User: The target is peroxiredoxin from Hyphomicrobium: MPQKLIIVLANADLRSGESLSAPLFQASVAAGMDYHVEVICTGTAATLLKTGVADGIRLKPDEARSIYDFIKEAHAAGVRFFCFSPGLDVCAMRKEDVIPECSGVIGAAHFIEEIMSSDCRVLTY

The starting minibinder is: SNVEQLENLVADLSAHIENIEDKIEEVESSGSSDPALYRMYMLQYAELMELKEVAEETIEEERANS

Computed backbone of the complex, before any changes:
Amino acid sequence: MPQKLIIVLANADLRSGESLSAPLFQASVAAGMDYHVEVICTGTAATLLKTGVADGIRLKPDEARSIYDFIKEAHAAGVRFFCFSPGLDVCAMRKEDVIPECSGVIGAAHFIEEIMSSDCRVLTY
Amino acid sequence: SNVEQLENLVADLSAHIENIEDKIEEVESSGSSDPALYRMYMLQYAELMELKEVAEETIEEERANS
């Protein structure tokens, strides 16, 4: 039975990409092991899904690749990225405003329903 | 169990909410003039509180049905 992993970015510090290495690494590894993986970006972490933002952030100061490069690799491995926006889903996330790797918007009720209706593990960062 | 996972989530969210409260206070006390960052922290706080509240309500509903 495929396992599901849900990673919530609750306190990501976008001033430095180092806080993102653990969640992005875990997401990619789990997807490579055939887990169904979702990453939920809350608060300031949601800006990672706006075009251009992640491309300007590095995991480490000397890293040649951007956070967006890591997001692309995780998405190519099957990871789905969601913007957490309980009050903004009505504003419609237009494709030109978000990266193509974003699978959409998810709110609190849908997230909790997913946990209650599936055999999944939830990690928060 | 799913309820146990929600209980763990609530505990995790509570810790993250405390962290964001510290960040908000730091911005307020540092004299930072970045109102966009402050608004994003306030939004993050509101989003985590809503998620925690829905999780807590769901836990209560499940226990009432046990």
């Amino acid at each position: 039975m495929p396992q599901k992993l849900i990673i919530v970015l609750a306190n990501a510090d976008l001033r430095s990409g180092e806080s993102l290495s653990a969640p992005l690494f875990q997401a990619s590894v789990a997807a490579g092991m055939d887990y169904h993986v979702e990453v939920i970006c809350t608060g300031t972490a949601a800006t990672l899904l706006k075009t251009g933002v992640a491309d300007g952030i590095r995991l480490k100061p000397d890293e040649a690749r951007s956070i967006y490069d890591f997001i692309k690799e995780a998405h190519a491995a099957g990871v789905r990225f969601f913007c957490f926006s309980p009050g903004l889903d009505v504003c419609a996330m237009r494709k030109e405003d978000v990266i193509p790797e974003c699978s959409g918007v998810i709110g609190a009720a849908h997230f909790i329903e997913e946990i209650m209706s599936s055999d999944c593990r939830v990690l928060t960062y | 169990s799913n309820v146990e996972q929600l209980e763990n989530l609530v505990a995790d969210l509570s810790a993250h909410i405390e962290n964001i409260e510290d960040k908000i206070e730091e911005v307020e006390s540092s004299g930072s003039s970045d109102p966009a960052l402050y608004r994003m922290y306030m939004l993050q706080y509101a989003e985590l509180m809503e998620l925690k509240e829905v999780a807590e309500e769901t836990i209560e509903e499940e226990r009432a049905n046990s």

Advisor: All structures and binding outcomes here are computed predictions, not observations.

User: In binder helix 2, Gln44 and Glu47 hydrogen-bond to the target backbone at Ala10 and Gly43, respectively. Say whether p.Gln44Asp/p.Glu47Ser raises predicted binding.

Advisor: It does, and this becomes the working design. Asp44 hydrogen-bonds to target Thr44's backbone and side chain, while Ser47 keeps the Gly43 bond. Shorter polar residues may fit better here.

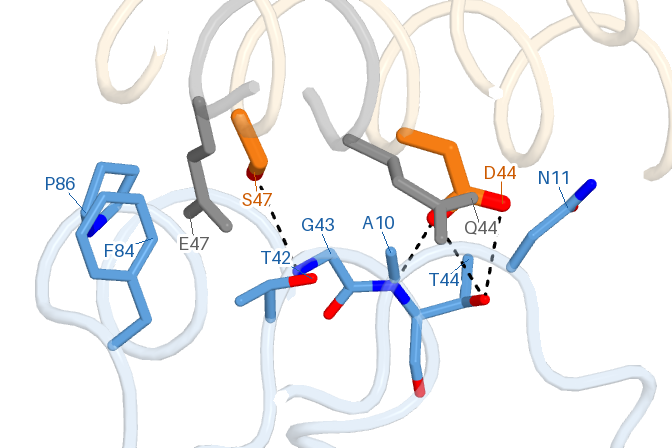
The p.Gln44Asp/p.Glu47Ser sites by target Gly43, Thr44 and Phe84, with old side chains gray, new ones orange and target residues blue. Only one of the repeated predictions is pictured each time, with dashes for its possible hydrogen bonds; some don't hold up in repeat predictions, and the text doesn't count them.

User: Glu61 has no lasting target contact. Does p.Glu61Arg make the binder bind better?

Advisor: Yes, predicted binding rises, so it stays. Arg61 makes no lasting contact either. Binder His16 regains a hydrogen bond to target Thr124, but the contacts don't explain how.

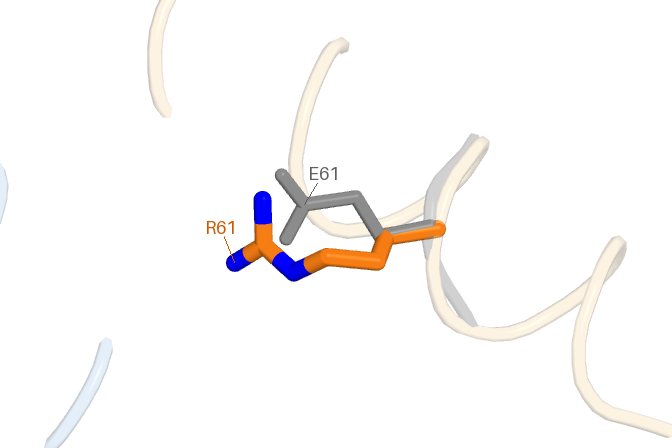
The p.Glu61Arg site, with no target residue nearby.

User: Glu50 rests against target Ala108. Is p.Glu50Met an improvement or a regression?

Advisor: Neither; modelled binding is on par, and Glu50 stays. Methionine lies against target Pro86 instead, apparently an even trade.

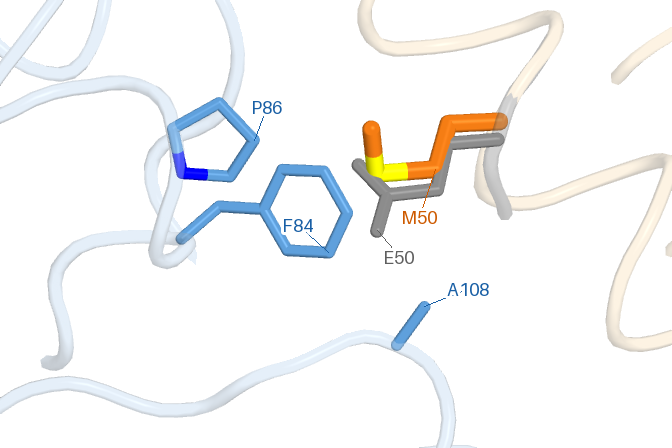
The p.Glu50Met site by target Phe84, Pro86 and Ala108.

User: Tyr41, in helix 2, lacks a stable target contact. Say whether p.Tyr41His raises predicted binding.

Advisor: It does, and is kept. His41 also lacks a target partner, but binder Ile20 now touches target Asn11 and binder Lys23 hydrogen-bonds to it, suggesting an indirect effect.

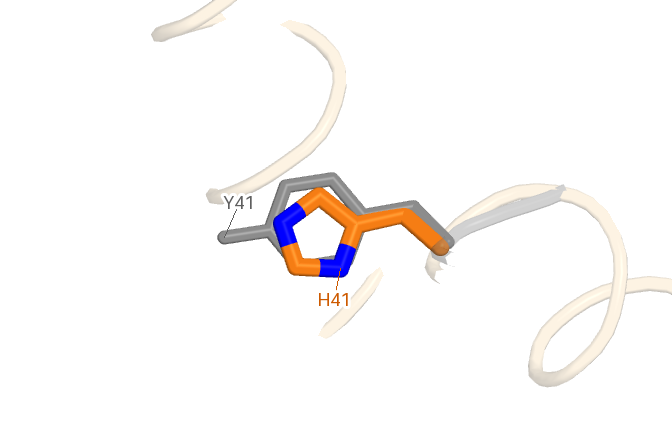
The p.Tyr41His site, with no target residue nearby.

User: Ile20 touches target Asn11, Leu51 nestles among target Phe84, Ala108, Phe111 and Ile112, and Ala55 grazes that isoleucine. Does p.Ile20Leu/p.Leu51Met/p.Ala55Gly bind better?

Advisor: No, predicted binding stays about the same, and the working design stands. Leu20 loses Asn11, Gly55 still grazes Ile112, and Met51 meets target Val8, Phe84 and Phe111. Gains and losses may cancel.

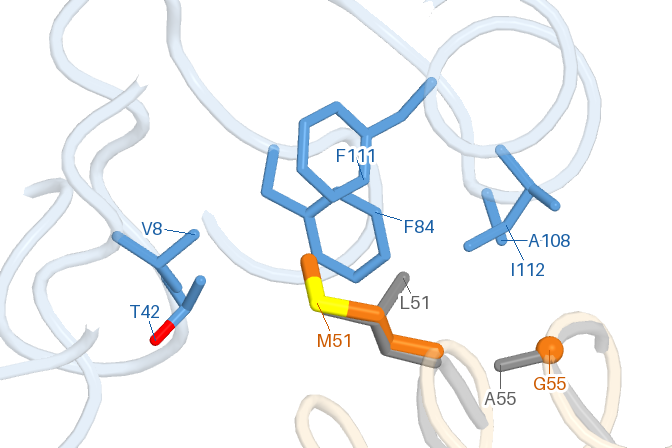
The p.Leu51Met/p.Ala55Gly sites by target Val8, Phe84, Phe111 and Ile112.

User: Ser47 bonds to target Gly43 and touches target Phe84. Is p.Ser47Lys an improvement or a regression?

Advisor: A large predicted regression, so serine stays. The mutant cannot be placed reliably on the target. Lysine's length combined with its positive charge probably suits this spot poorly.

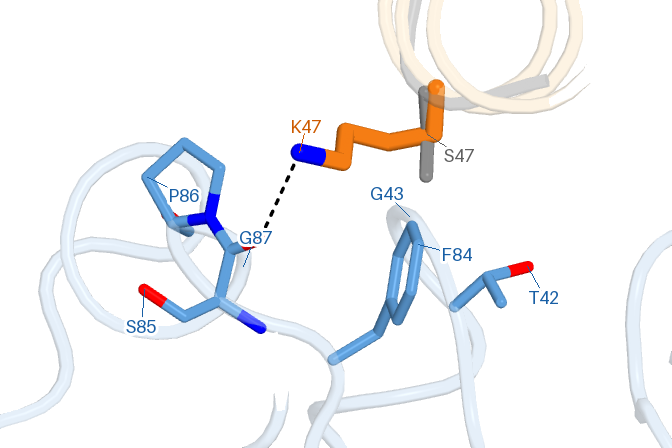
The p.Ser47Lys site by target Gly43, Phe84 and Pro86.

User: Leu43 lies against target Gly43 and Thr44, and Leu48 against target Ala10. Say whether p.Leu43Ser/p.Leu48Val raises binding.

Advisor: It doesn't; computed binding is flat, and both leucines stay. Ser43 touches target Val90 and Val48 retains Ala10, so smaller residues seem tolerated.

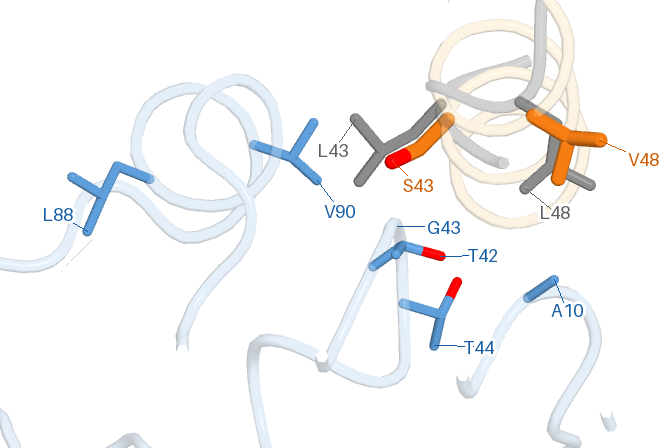
The p.Leu43Ser/p.Leu48Val sites by target Ala10, Thr44 and Val90.

User: In helix 1, Leu6 contacts target Ile112, Ile115 and Met116, while Leu9 skims the patch around target Phe111. Does p.Leu6Glu/p.Leu9Phe bind better?

Advisor: No, it is predicted to bind far worse and is dropped. Phe9 presses onto the patch, but Glu6 loses Ile115 and binder Leu51 loses Ile112. Charge on a hydrophobic surface, crowding by the ring, or both could be responsible.

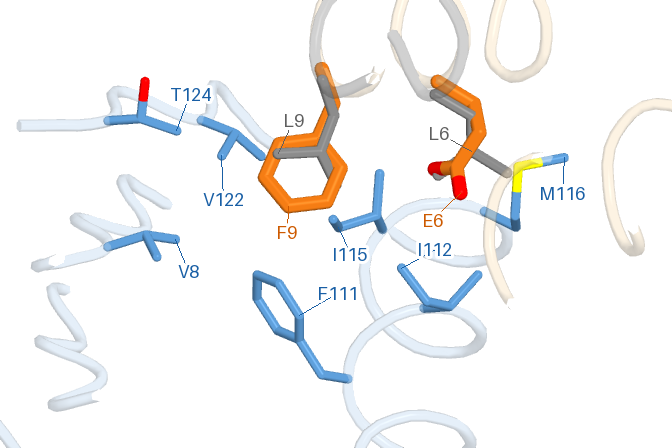
The p.Leu6Glu/p.Leu9Phe sites by target Phe111, Ile112, Ile115 and Met116.

User: Asn19 brushes target Asn11, and Leu51 occupies the hydrophobic patch by target Phe84. Is p.Asn19Asp/p.Leu51Ile an improvement or a regression?

Advisor: A predicted improvement, and both carry forward. Asp19 hydrogen-bonds to Asn11, Ile51 retains target Phe84 and Phe111, and binder Leu9 settles against the latter. Either the new bond or the repacking could account for it.

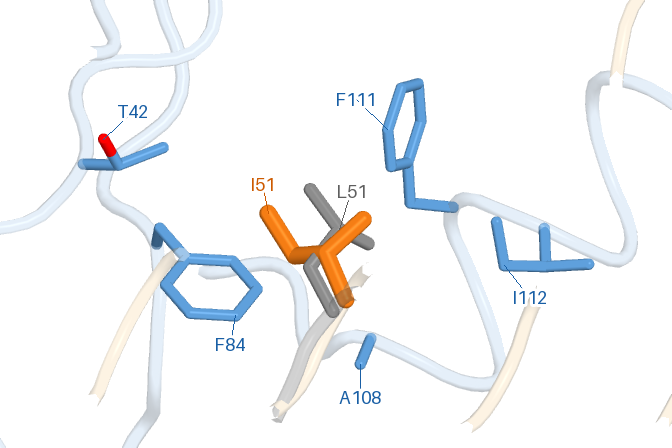
The p.Leu51Ile site by target Phe84 and Phe111.

User: Ile20 touches target Asn11, and Leu37 grazes target Arg15. Say whether p.Ile20Leu/p.Leu37Ala raises binding.

Advisor: It doesn't; it lowers predicted binding and is discarded. Leu20 still touches Asn11, while Ala37 has no stable contact. Losing leucine's bulk near Arg15 may matter, though neither change is isolated.

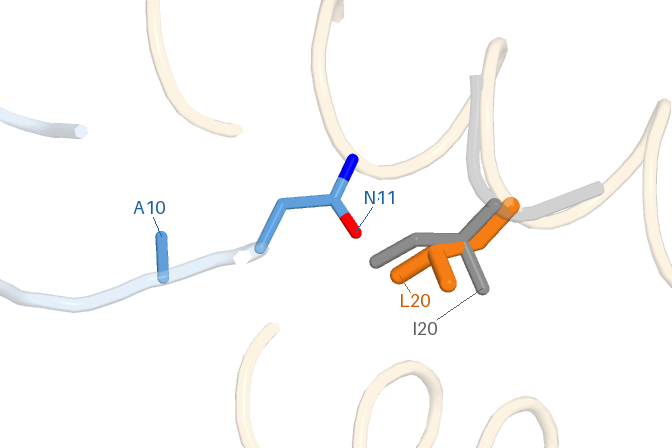
The p.Ile20Leu site by target Ala10 and Asn11.

User: Lys23 hydrogen-bonds to target Asn11, where Ile20 also rests. Does p.Ile20Leu/p.Lys23Gln bind better?

Advisor: No, modelled binding weakens, so neither is kept. Leu20 only brushes Asn11, and neither Gln23 nor binder Asp19 bonds to it. The network around this asparagine appears to matter.

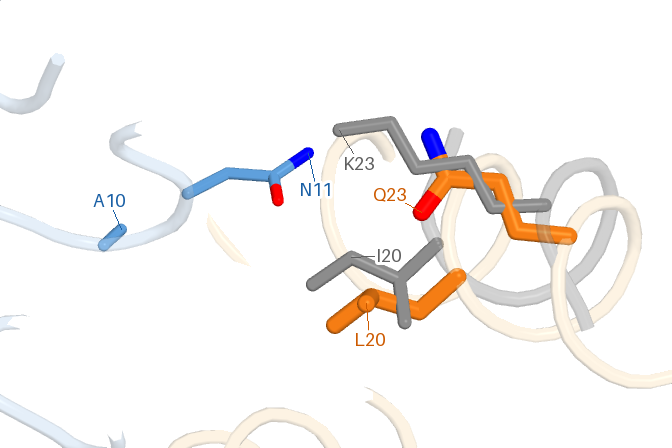
The p.Ile20Leu/p.Lys23Gln sites by target Ala10 and Asn11.

User: Leu9 contacts target Phe111, Val54 meets target Ala108 and Ile112, and Glu62 touches target Met116. Is p.Leu9Ile/p.Val54Lys/p.Glu62Arg an improvement or a regression?

Advisor: A large predicted regression, with no dependable binding arrangement, so the working design stands. Lys54 facing hydrophobic residues is a plausible cause, but the other changes may contribute.

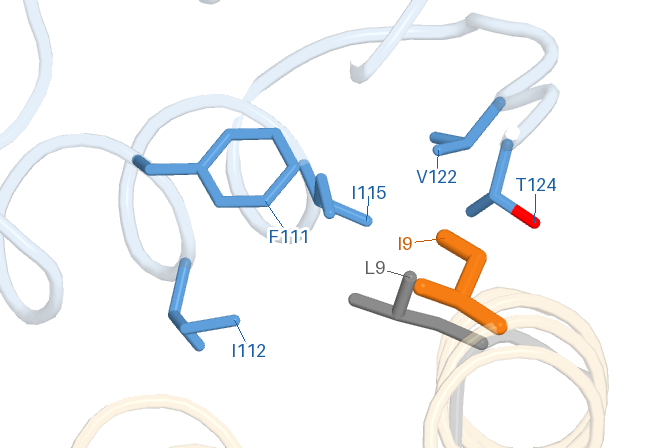
The p.Leu9Ile change overlaid on the earlier pose, by target Phe111, Ile115 and Val122.

User: Asn2 hydrogen-bonds to target Met116's backbone, and Asp12 rests on target Thr124. Say whether p.Asn2Tyr/p.Asp12Asn raises binding.

Advisor: It doesn't; computed binding falls, and both are dropped. Tyr2 touches Met116 without the bond, Asn12 only skims Thr124, and binder Asp19 loses its bond to target Asn11. The lost hydrogen bonds may explain the decline.

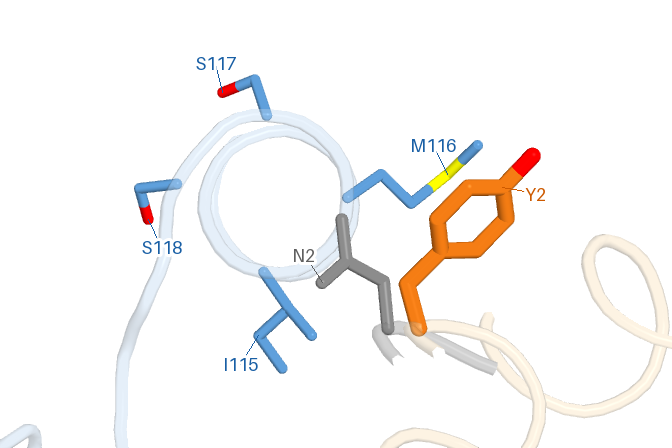
The p.Asn2Tyr site by target Met116 and Ser117.

User: Gln5 bonds to target Cys120's backbone, Glu25 has no lasting contact, and Met40 touches target Thr44. Does p.Gln5Thr/p.Glu25Ala/p.Met40Glu bind better?

Advisor: Yes, predicted binding goes up, and all three join the working design. Thr5 trades the bond for contact with target Ile115. Glu40 keeps Thr44 and forms a salt bridge with target Arg15, as does binder Asp34, while binder Leu37 leans against that arginine. Charge pairing plausibly helps, though no single change can be credited.

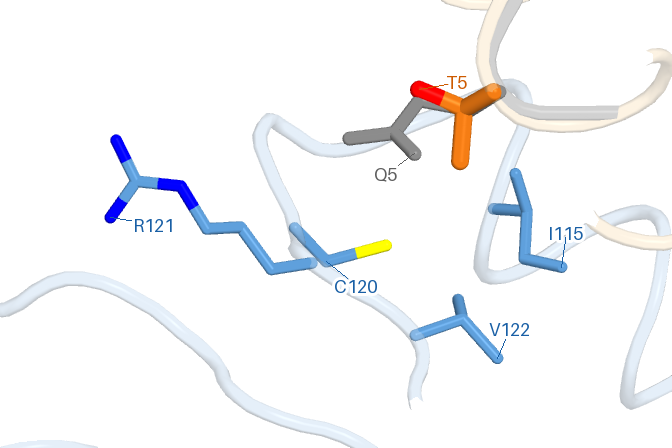
The p.Gln5Thr site by target Ile115 and Cys120.

User: Glu62 lies against target Met116. Is p.Glu62Ala an improvement or a regression?

Advisor: Neither; predicted binding is on par, and Glu62 stays. Alanine gives up the contact, which suggests it contributes little.

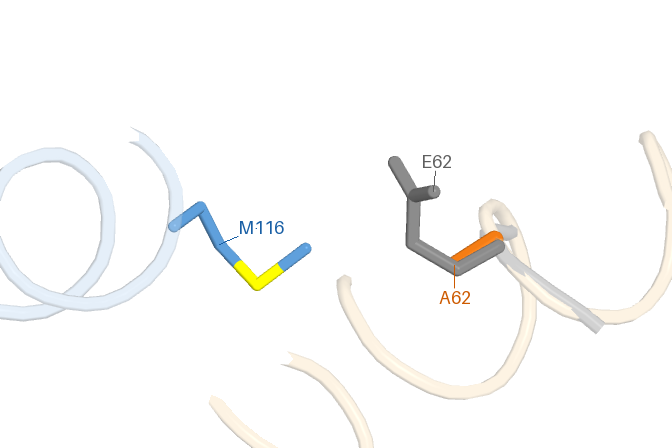
The p.Glu62Ala site by target Met116.

User: Leu43 now contacts target Gly43, Leu88 and Val90, and Glu62 still touches target Met116. Say whether p.Leu43Arg/p.Glu62Lys raises binding.

Advisor: It doesn't; predicted binding drops sharply, and neither is kept. The binder sits differently, with Arg43 lacking a stable contact and Lys62 forming a salt bridge with the target's Asp34. Arginine may suit the nonpolar patch poorly, or lysine may favor the other arrangement.

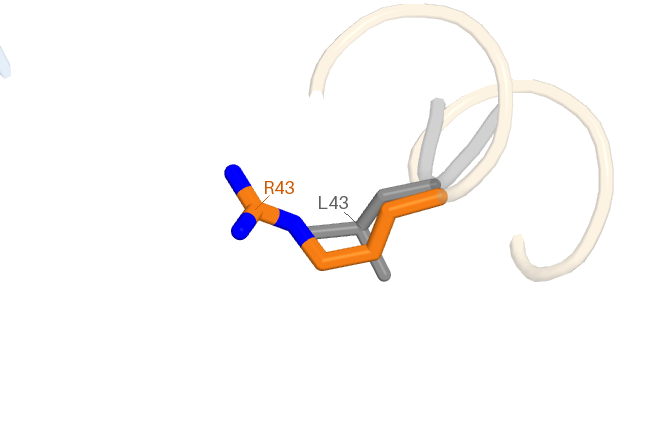
The p.Leu43Arg site with the old binder overlaid on the new pose and no target residue nearby.

User: Which design is best overall?

Advisor: The one carrying p.Gln5Thr/p.Asn19Asp/p.Glu25Ala/p.Met40Glu/p.Tyr41His/p.Gln44Asp/p.Glu47Ser/p.Leu51Ile/p.Glu61Arg, predicted to bind far better than the start: SNVETLENLVADLSAHIEDIEDKIAEVESSGSSDPALYREHMLDYASLMEIKEVAEETIERERANS

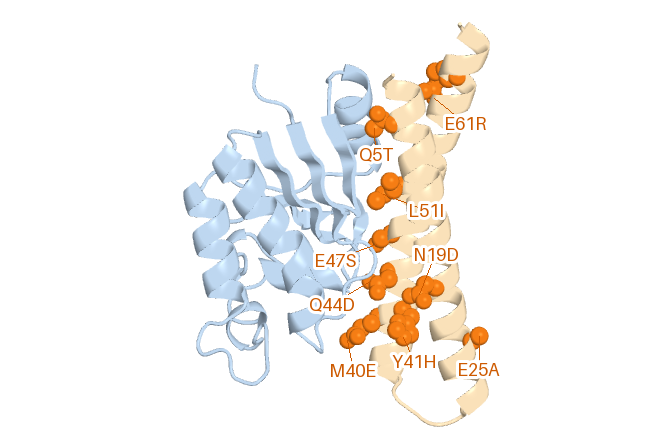
The final complex, target pale blue and binder pale orange, with changed side chains as orange spheres.

User: What does this target want from a binder?

Advisor: The predictions favor hydrophobic side chains at binder positions 6, 9, 51 and 54, covering target Phe84 and the helix from Ala108 to Met116. Around them, they favor short hydrogen-bonding residues at 44 and 47 for target Thr44 and Gly43, binder His16, Asp19, Ile20 and Lys23 surrounding target Asn11, and acidic residues at 34 and 40, with Leu37, facing target Arg15. Binder His41 and Arg61 seem to help indirectly, while positions 48 and 50 allow some variation.

They disfavor lysine at 47. Combined changes also caution, less conclusively, against charge at 6 or 54, basic residues at 43 or 62, and giving up the hydrogen bonds from positions 2 and 23.